Engineer: The site I'm looking at on L-carnitine dehydrogenase is chemically mixed: a β-strand edge with open backbone, greasy patches beside it, and clusters of both acidic and basic side chains. One small binder has to satisfy all of that. Here are the sequences.
Target: MLQISTPLELHTEIVRPEWIDHNGHMNSAYYVLAFDEAGTSLFRYFGVSEEYRKNAGSGIFVGDYHVHYSREVVEGDPLRFTHLIINCDERKVHYWQEMFHATKGYLAAQCEVIMLHVSLSTRRVTPFPPEIFAKIKSVCEIHAKAPPPANLGHVIRIRRKERL
Starting binder: MSLDVDLKFDFREVSSGEFALSAATATARYVSDDGEVRYFEMAESISEEDARRLGLQLGNPEALRRFLRRFIRRFFRRFFRFLS

Co-folded model of the target and the binder:
Amino acid sequence: MLQISTPLELHTEIVRPEWIDHNGHMNSAYYVLAFDEAGTSLFRYFGVSEEYRKNAGSGIFVGDYHVHYSREVVEGDPLRFTHLIINCDERKVHYWQEMFHATKGYLAAQCEVIMLHVSLSTRRVTPFPPEIFAKIKSVCEIHAKAPPPANLGHVIRIRRKERL
Amino acid sequence: MSLDVDLKFDFREVSSGEFALSAATATARYVSDDGEVRYFEMAESISEEDARRLGLQLGNPEALRRFLRRFIRRFFRRFFRFLS
């Protein structure tokens, strides 16, 4: 049995020139899109790949994101992503992602995600195949032994101005 | 200074078993250098007709992703204008 790391380290990027805004830093919108690409790597690891989508007629859609921005990154910076599986059921996965500068080691951003498994033909949220769900659940159980992220729980919240 | 952004996408049943995007909401919580907390929100309601016309159903990930990208970019443009 292969060792399951806590967190999973499945995705890297190099900050691309087209991601840079006029002040020379990675545009805030591209942080979200980079986390979305990292999620694709996570679900490929679980067996929800492009080939799976073609063969099963099912795929993934992210319904909720929460992004905490900590530090800027610039063109050419190597990025390393981690995934911690917080919770899951037969139809959805709740996970936590972190983005680090890969060589300098600092935390650039964090993302909390709710992901849905969807039938592309019926357009409904559907159960994962049993073998895929079993893998997700086993990783979730292993990851549950780690302390929860300090900022966990921002995904579903309505925010208001504090000084009304 | 810190920035937190929540993005939320709501779906509604539009026919038996079919779910279409009905709302997209982005909220930002910004803490300035002097400690002032500001909130900014952008929300877009999507009618059943518009969702159908634009293909914004759970079974159409390419259309949903294009909408997501456009929505996120528009949100940050407005948010940074709000801060200035």
């Amino acid at each position: 049995m292969l060792q399951i790391s806590t967190p999973l380290e499945l995705h890297t990027e190099i900050v691309r020139p087209e991601w840079i805004d006029h002040n020379g830093h990675m545009n805030s919108a591209y942080y979200v899109l980079a986390f979305d690409e990292a999620g694709t790597s996570l679900f490929r690891y679980f067996g929800v790949s492009e080939e799976y989508r073609k063969n099963a007629g099912s795929g993934i859609f992210v319904g909720d994101y929460h992004v905490h921005y900590s530090r800027e990154v610039v063109e050419g910076d190597p990025l390393r992503f981690t995934h911690l599986i917080i919770n899951c059921d037969e139809r959805k996965v709740h996970y936590w992602q972190e983005m680090f500068h890969a060589t300098k080691g600092y935390l650039a951003a964090q993302c909390e995600v709710i992901m849905l498994h969807v039938s592309l033909s019926t357009r409904r949220v559907t159960p994962f195949p049993p073998e895929i769900f079993a893998k997700i659940k086993s990783v979730c159980e292993i990851h549950a032994k780690a302390p929860p992220p300090a900022n966990l729980g921002h995904v579903i919240r309505i925010r208001r101005k504090e000084r009304l | 200074m810190s920035l937190d952004v929540d993005l939320k996408f709501d779906f509604r049943e539009v026919s038996s078993g079919e779910f279409a995007l009905s709302a997209a909401t982005a909220t930002a919580r910004y803490v300035s250098d002097d400690g002032e907390v500001r909130y900014f929100e952008m929300a877009e309601s999507i009618s059943e007709e518009d969702a159908r016309r634009l293909g914004l159903q759970l079974g159409n990930p390419e259309a949903l992703r294009r909408f997501l990208r456009r929505f996120i970019r528009r949100f940050f443009r407005r948010f940074f204008r709000f801060l200035s």

Analyst: The binder lays its first strand along the target's strand, with backbone hydrogen bonds from Leu3, Val5, Leu7 and Phe9 to the target's Tyr69, Val67, Tyr65 and Gly63. Its second helix covers the target's Ala29 and Val32. Structures and verdicts alike are computed, inferred from modelled interfaces; nothing here is measured.

Engineer: First variant: L3M, L7T and F80R. Leu3 packs against the target's Tyr69, Leu7 sits on its Val32 and Tyr65, and Phe80, on the second helix, rests on its Ser28. Is this set something I'd regret ordering, binding-wise?

Analyst: Probably; predicted binding gets worse, so the starting design remains the best design so far. Met3 keeps Leu3's contacts. Thr7 keeps only the backbone bond to the target's Tyr65, and Arg80 finds no steady partner. A likely reason is the nonpolar contact lost at position 7, though the edits aren't separated.

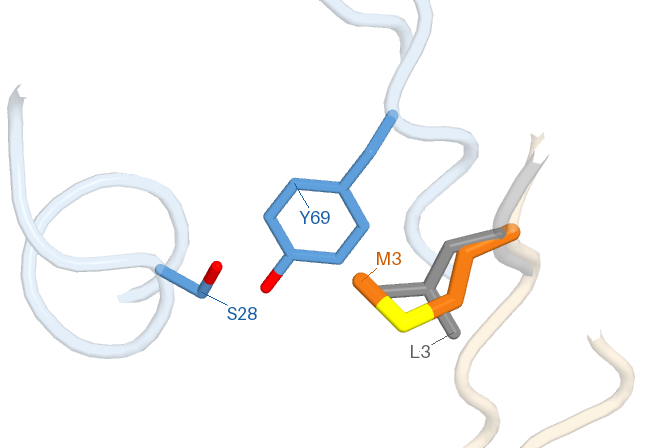
Close-up of L3M beside the target's Ser28 and Tyr69, with the old side chain in gray, the new one in orange and the target's residues in blue. The close-ups each come from a single predicted structure, whose polar contacts are dashed; the discussion ignores those that don't recur across predictions.

Engineer: Next, V5M, K8N and F9N, all on the first strand. Val5 packs on the target's Tyr69, Lys8 only grazes its Gly63 and Asp64, and Phe9 bonds to Gly63 through its backbone. Is this a gain-of-affinity substitution set?

Analyst: No, it is predicted to reduce affinity, and by a lot. The best design so far stands. The model settles on no reliable placement, so there are no new contacts to read. K8N does remove a positive charge near the target's Asp64, which may contribute.

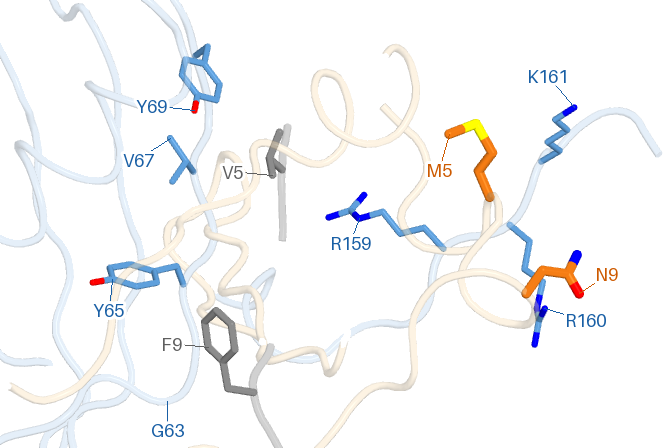
Close-up of V5M and F9N, laid onto the earlier design's pose, near the target's Gly63, Tyr65, Val67 and Tyr69.

Engineer: Now R29Y and L58V. Arg29, on the second strand, has no steady target contact; Leu58, in the loop before the second helix, packs on the target's Phe61 and Val118. True or false: this variant makes a weaker binder of the target.

Analyst: True, it is predicted to become weaker, and it isn't carried forward. Tyr29 gains the target's Ile156. Val58 keeps Phe61 and adds a backbone hydrogen bond to Arg123, but loses Val118. The whole pose shifts, and the binder's Glu18 loses its salt bridge with the target's Arg123. That lost charge pairing may be part of the cost.

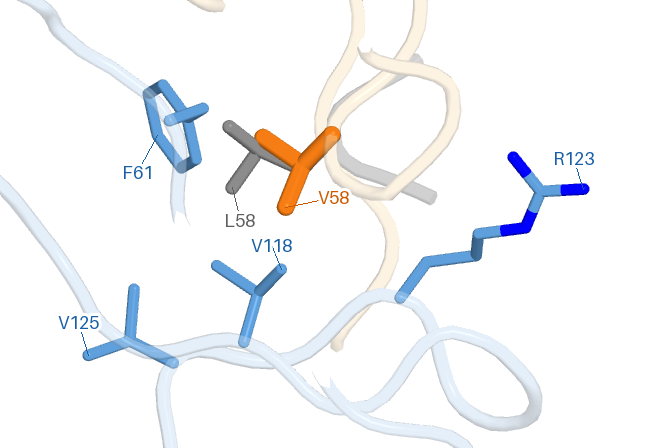
Close-up of L58V with the target's Phe61, Val118, Arg123 and Val125.

Engineer: Then Q57F, L64F and F80M. Gln57, in the loop, brushes the target's Arg123; Leu64, on the second helix, packs on its Phe61; Phe80 still rests on Ser28. Were the binder to carry these, how would it fare against the best design so far?

Analyst: Likely better, by the prediction, so all three edits are carried forward. Phe57 now packs on the target's Arg123, and Phe64 on its Phe61. Met80 has no steady contact. Aromatic rings suit both a cationic arginine and another ring, which may explain the gain, but no single edit can claim it.

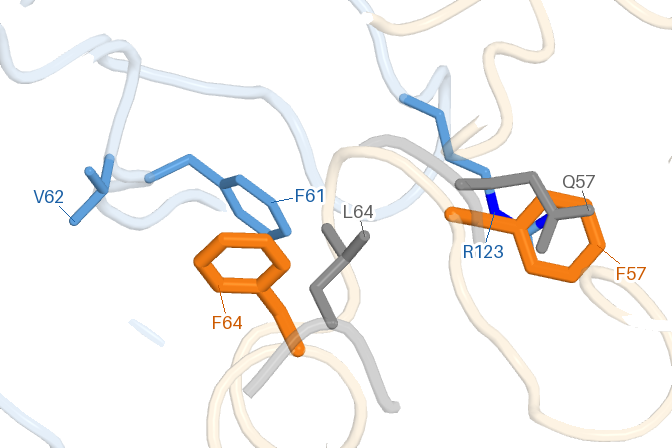
Close-up of L64F and Q57F with the target's Phe61, Val62 and Arg123.

Engineer: What about N60D with F64L, which returns position 64 to leucine? Asn60, in the loop, barely meets the target's Phe61, while Phe64 packs on it. Does this pair leave binding intact?

Analyst: No, it is predicted to impair binding, so Phe64 and Asn60 stay. Leu64 still reaches the target's Phe61, and Asp60 has no steady contact. The binder's Arg69 even gains a salt bridge with the target's Glu37. Losing the aromatic ring at 64 is a plausible reason, not an isolated one.

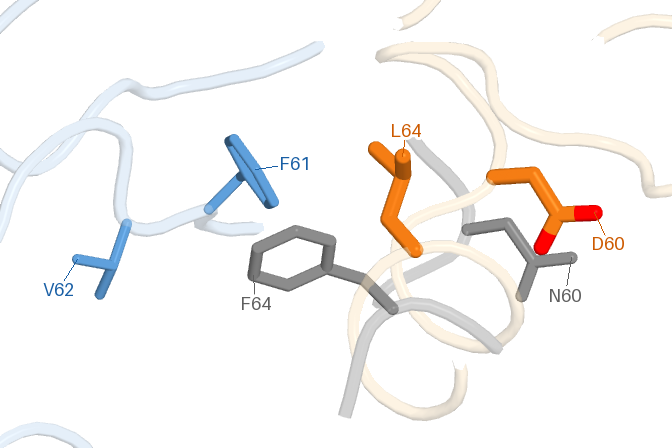
Close-up of F64L and N60D with the target's Phe61 and Val62.

Engineer: Consider L3D and R65P. Leu3 holds the target's Tyr69 through backbone and side chain; Arg65, on the second helix, makes a salt bridge with its Asp36. Is the pair expected to be affinity-enhancing or affinity-reducing?

Analyst: Expected to be strongly reducing; the best design so far is unchanged. No dependable pose emerges, so new contacts can't be described. Proline is uncharged and cannot replace arginine's pairing with the target's Asp36, a likely part of the loss.

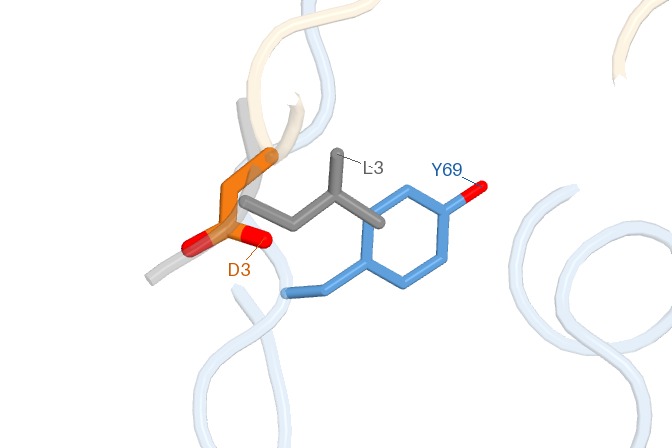
Close-up of L3D with the target's Tyr69.

Engineer: On the second helix, L68V and F76L. Leu68 packs on the target's Leu33, and Phe76 on its Ser28, Ala29 and Tyr69. Would I regret ordering this one, binding-wise?

Analyst: Probably; predicted binding gets far worse, and both original residues stay. Again the modelled placement is too uncertain to read contacts from. Both edits shrink nonpolar side chains, and F76L also removes a ring near the target's Tyr69, so lost packing is a reasonable suspicion.

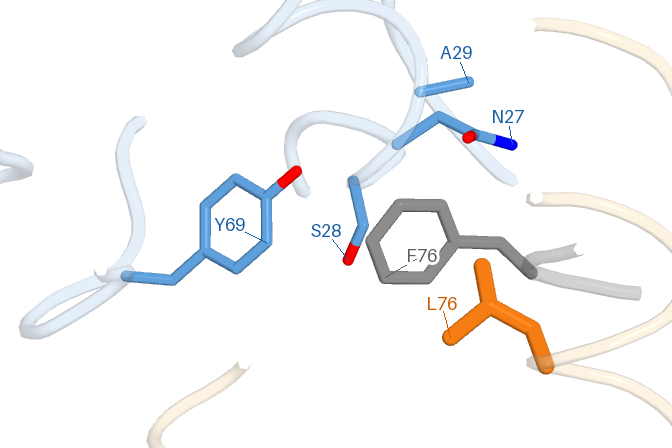
Close-up of F76L with the target's Asn27, Ser28, Ala29 and Tyr69.

Engineer: Now D4E and F19L. Asp4, on the first strand, hydrogen-bonds to the target's His68 and packs on it; Phe19, on the second strand, barely reaches its Arg123. Is this a gain-of-affinity pair?

Analyst: Yes, predicted affinity improves, and both edits are carried forward. Glu4 hydrogen-bonds to the target's His66 while still packing on His68. Leu19 lightly touches Arg123 and Arg124. Glutamate keeps the acid but is longer, which may suit this histidine-rich stretch; the share due to F19L is unknown.

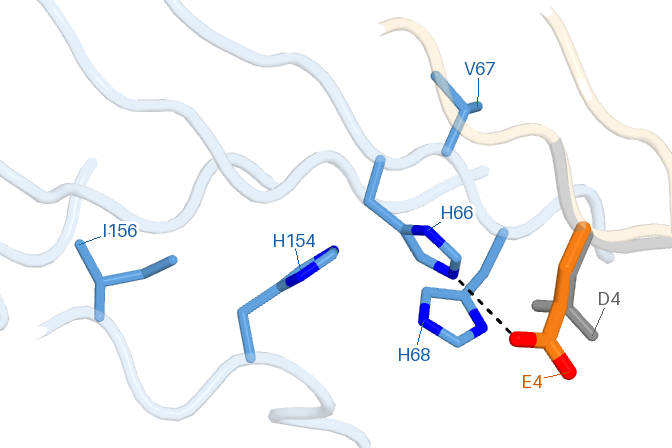
Close-up of D4E with the target's His66, Val67, His68, His154 and Ile156.

Engineer: Next, F64I and R69I. Phe64 packs on the target's Phe61, and Arg69, further along the helix, on its Leu33. True or false: this makes the binder weaker.

Analyst: True, it is predicted to become weaker, so neither edit is kept. Ile64 hardly touches the target's Phe61. Ile69 holds on to Leu33, but the binder's Leu68 loses it. Phe9 and Leu19 gain contacts, evidently without compensating. The missing ring at 64 is again a plausible cause, alongside the lost charge at 69.

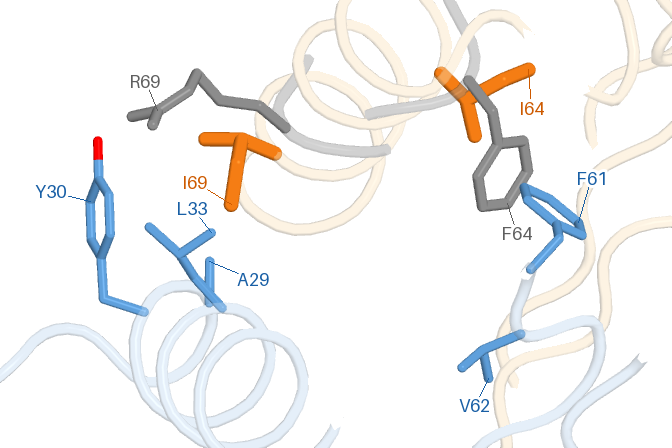
Close-up of R69I and F64I with the target's Ala29, Tyr30, Leu33, Phe61 and Val62.

Engineer: Try F11Y, with N60D again. Phe11, on the first strand, packs on the target's Phe61; Asn60 currently has no steady contact. Were the binder to carry both, how would it compare with the best design so far?

Analyst: Likely better, according to the model, so both are carried forward. Tyr11 touches the target's Phe61 and Val62 only lightly, and Asp60 grazes Phe61 and Arg123. The clearer gains are elsewhere: the binder's Phe9 packs on Val62 and bonds to Gly63, and Leu19 packs on Arg123. Those may explain the improvement, but can't be assigned to either edit.

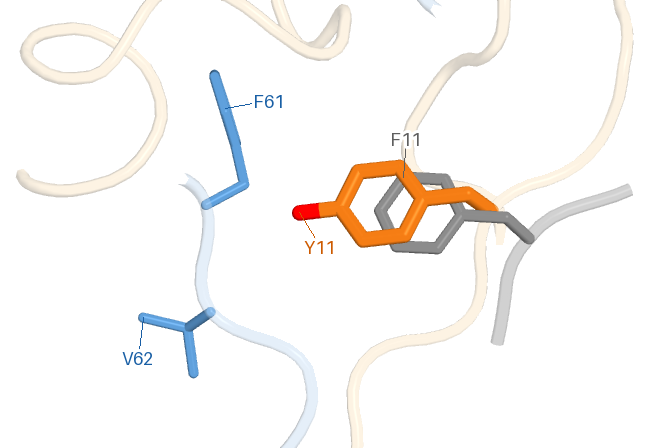
Close-up of F11Y with the target's Phe61 and Val62.

Engineer: Y11F puts phenylalanine back, now with I72F. Tyr11 only skims the target's Phe61 and Val62; Ile72, on the second helix, packs on its Ala29, Val32 and Leu33. Does the pair leave binding intact?

Analyst: No, it is predicted to impair binding severely, and Tyr11 and Ile72 stay. Phe11 regains the target's Phe61. Phe72 covers Ser28, Ala29 and Val32 but gives up Leu33, while the binder's Leu68 loses Val32 and Asp36. The bulkier ring at 72 may disturb a close nonpolar fit.

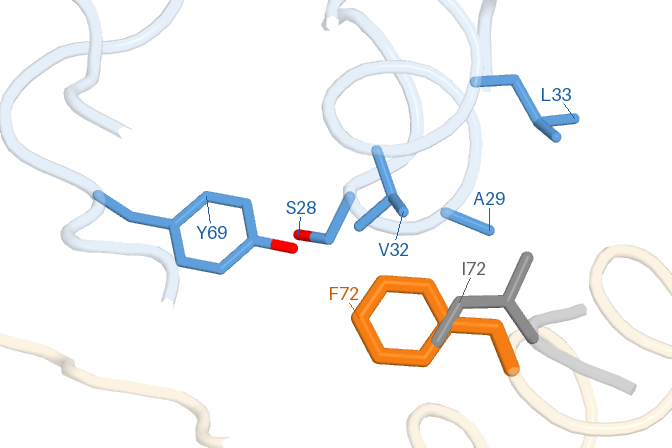
Close-up of I72F with the target's Ser28, Ala29, Val32, Leu33 and Tyr69.

Engineer: Y11F again, with S47T and F79L. Ser47, in a loop, and Phe79, on the second helix, have no steady target contact. Enhancing or reducing?

Analyst: Expected to be strongly reducing; the best design so far holds. Phe11 packs on the target's Phe61, but Thr47 and Leu79 touch nothing steadily. Elsewhere, the binder's Phe9 and Phe64 lose Val62, and Thr27 loses Ile156. Those losses fit the drop, but don't say which edit causes them.

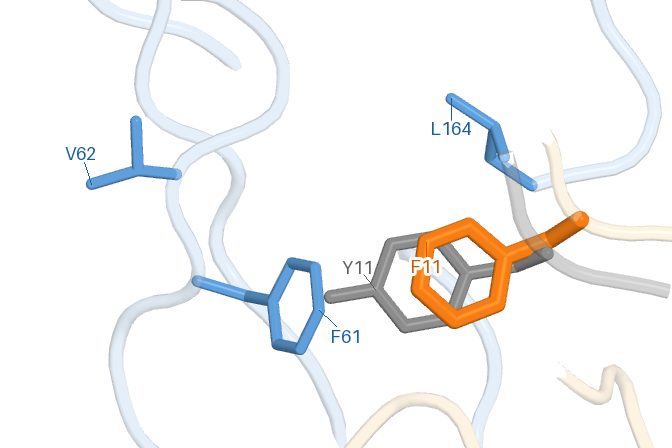
Close-up of Y11F with the target's Phe61, Val62 and Leu164.

Engineer: And Y11F with F79L alone, leaving Ser47 as it is? Tyr11's touch is light and Phe79 has no steady contact. Would I regret it?

Analyst: Probably; predicted binding is far worse, and nothing is carried forward. So S47T isn't needed for a large loss. Phe11 packs on the target's Phe61 and Leu79 stays idle, but the binder's Glu4 loses its hydrogen bond to His66, Phe9 loses Val62 and Leu19 loses Arg123. The lost polar and nonpolar contacts may both matter.

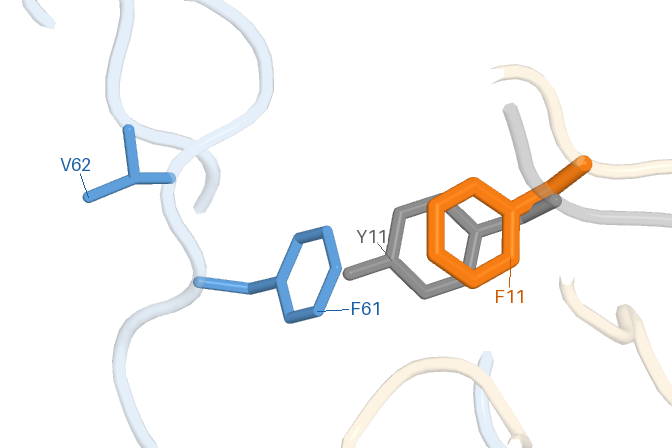
Close-up of Y11F, here made with F79L, with the target's Phe61 and Val62.

Engineer: Consider E41D and R65E. Glu41, on the third strand, packs on the target's Ile158. Arg65 forms salt bridges with its Asp36 and Glu37, and its side chain bonds to Leu33's backbone. Is this a gain in affinity?

Analyst: No, it is predicted to reduce affinity, so both originals stay. Asp41 loses Ile158, and Glu65 sits near the target's Glu37 with the same negative charge. Repulsion where there was attraction is a likely reason, though E41D may add to it.

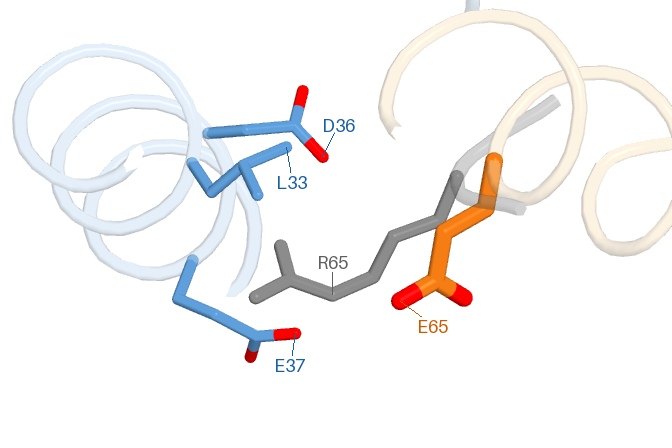
Close-up of R65E with the target's Leu33, Asp36 and Glu37.

Engineer: Y11F, L19F and L58P. Tyr11 is as before, Leu19 packs on the target's Arg123, and Leu58 packs on Phe61 and Val118 while its backbone bonds to Arg123. True or false: a weaker binder?

Analyst: True, it is predicted to be much weaker, and none of the edits is adopted. Phe11 packs on the target's Phe61, and Phe19 only grazes Arg123 and Arg124. Pro58 keeps the nonpolar contacts but loses the backbone hydrogen bond. Proline's limited backbone hydrogen bonding may account for part of the drop.

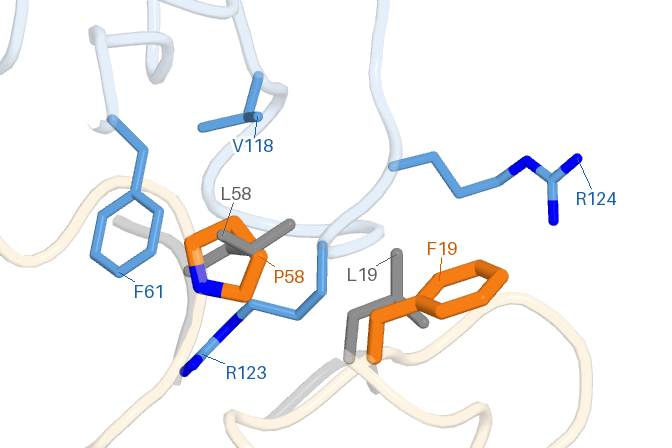
Close-up of L58P and L19F with the target's Phe61, Val118, Arg123 and Arg124.

Engineer: E4D, L58Y and I72Q. Glu4 bonds to the target's His66 and His154, Leu58 is as just described, and Ile72 sits on Ala29, Val32 and Leu33. How would this fare against the best design so far?

Analyst: Likely far worse, by the prediction, so all three residues remain. No trustworthy pose is available for new contacts. Polar glutamine is a poor match for the nonpolar surface under position 72, a plausible contributor among three edits.

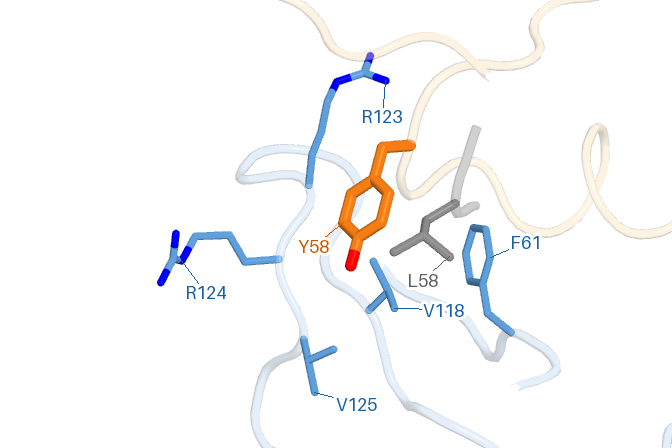
Close-up of L58Y with the target's Phe61, Val118, Arg123, Arg124 and Val125.

Engineer: L7N, G59A and R65L. Leu7 packs on the target's Val32 and Tyr65, Gly59 brushes several residues around Phe61, and Arg65 holds Asp36 and Glu37. Does binding stay intact?

Analyst: No, it is predicted to be badly impaired, and the best design so far is unchanged. The pose is again too unsure to read. Leucine at 65 cannot form salt bridges with the target's two acids, which is probably part of the problem.

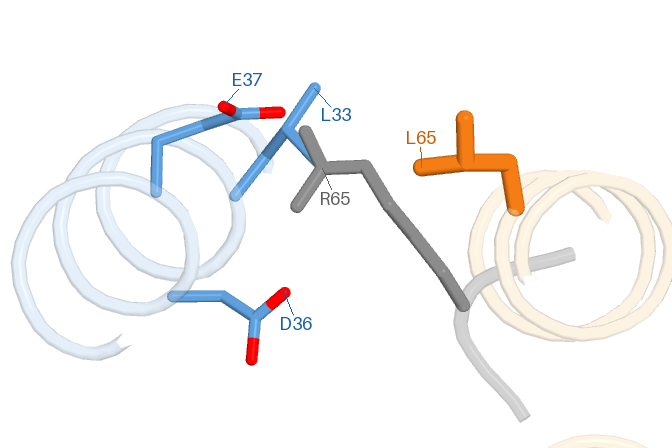
Close-up of R65L with the target's Leu33, Asp36 and Glu37.

Engineer: So which design finishes on top?

Analyst: The one that took on F11Y and N60D, on top of Q57F, L64F, F80M, D4E and F19L. It is predicted to bind far better than the starting design.
Final binder: MSLEVDLKFDYREVSSGELALSAATATARYVSDDGEVRYFEMAESISEEDARRLGLFLGDPEAFRRFLRRFIRRFFRRFMRFLS

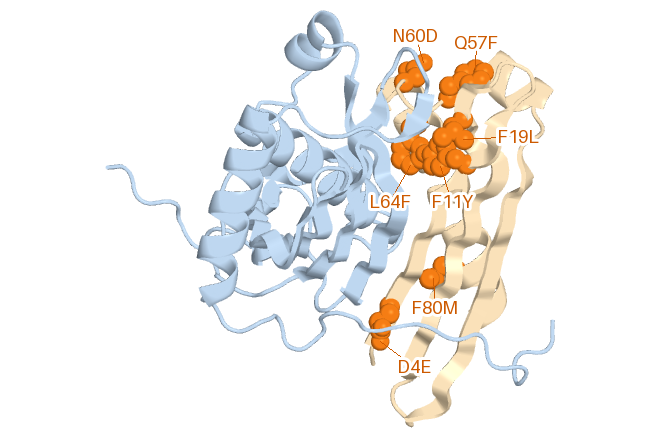
The whole final complex, with the target in pale blue, the binder in pale orange and the side chains that differ from the start as orange spheres.

Engineer: What does this target want from a binder?

Analyst: The predictions favor a first strand that keeps its backbone pairing, with nonpolar side chains at 3, 5 and 7 and an acid at 4 facing the target's histidines. Glutamate is in the best design there, though its edge over aspartate is never isolated.

On the second helix, they favor arginine at 65 for the target's Asp36 and Glu37: proline, glutamate and leucine all appear in losing variants. Isoleucine at 72 suits the nonpolar patch of Ala29, Val32 and Leu33, where neither phenylalanine nor glutamine appears in a winner. Phenylalanine at 76 and leucine at 68 look worth keeping, though they are only tested together.

Around the target's Phe61 and Arg123, they favor phenylalanine at 57 and 64, leucine at 58 and Glu18's negative charge. Valine, proline and tyrosine at 58 all coincide with losses.

Tyrosine at 11 is a useful caution: phenylalanine makes more contact there, yet every return to it comes in a much weaker predicted variant, always with other edits. Avoid polar replacements in the greasy patches, acids beside the target's acids, and judging an edit by its own contacts alone.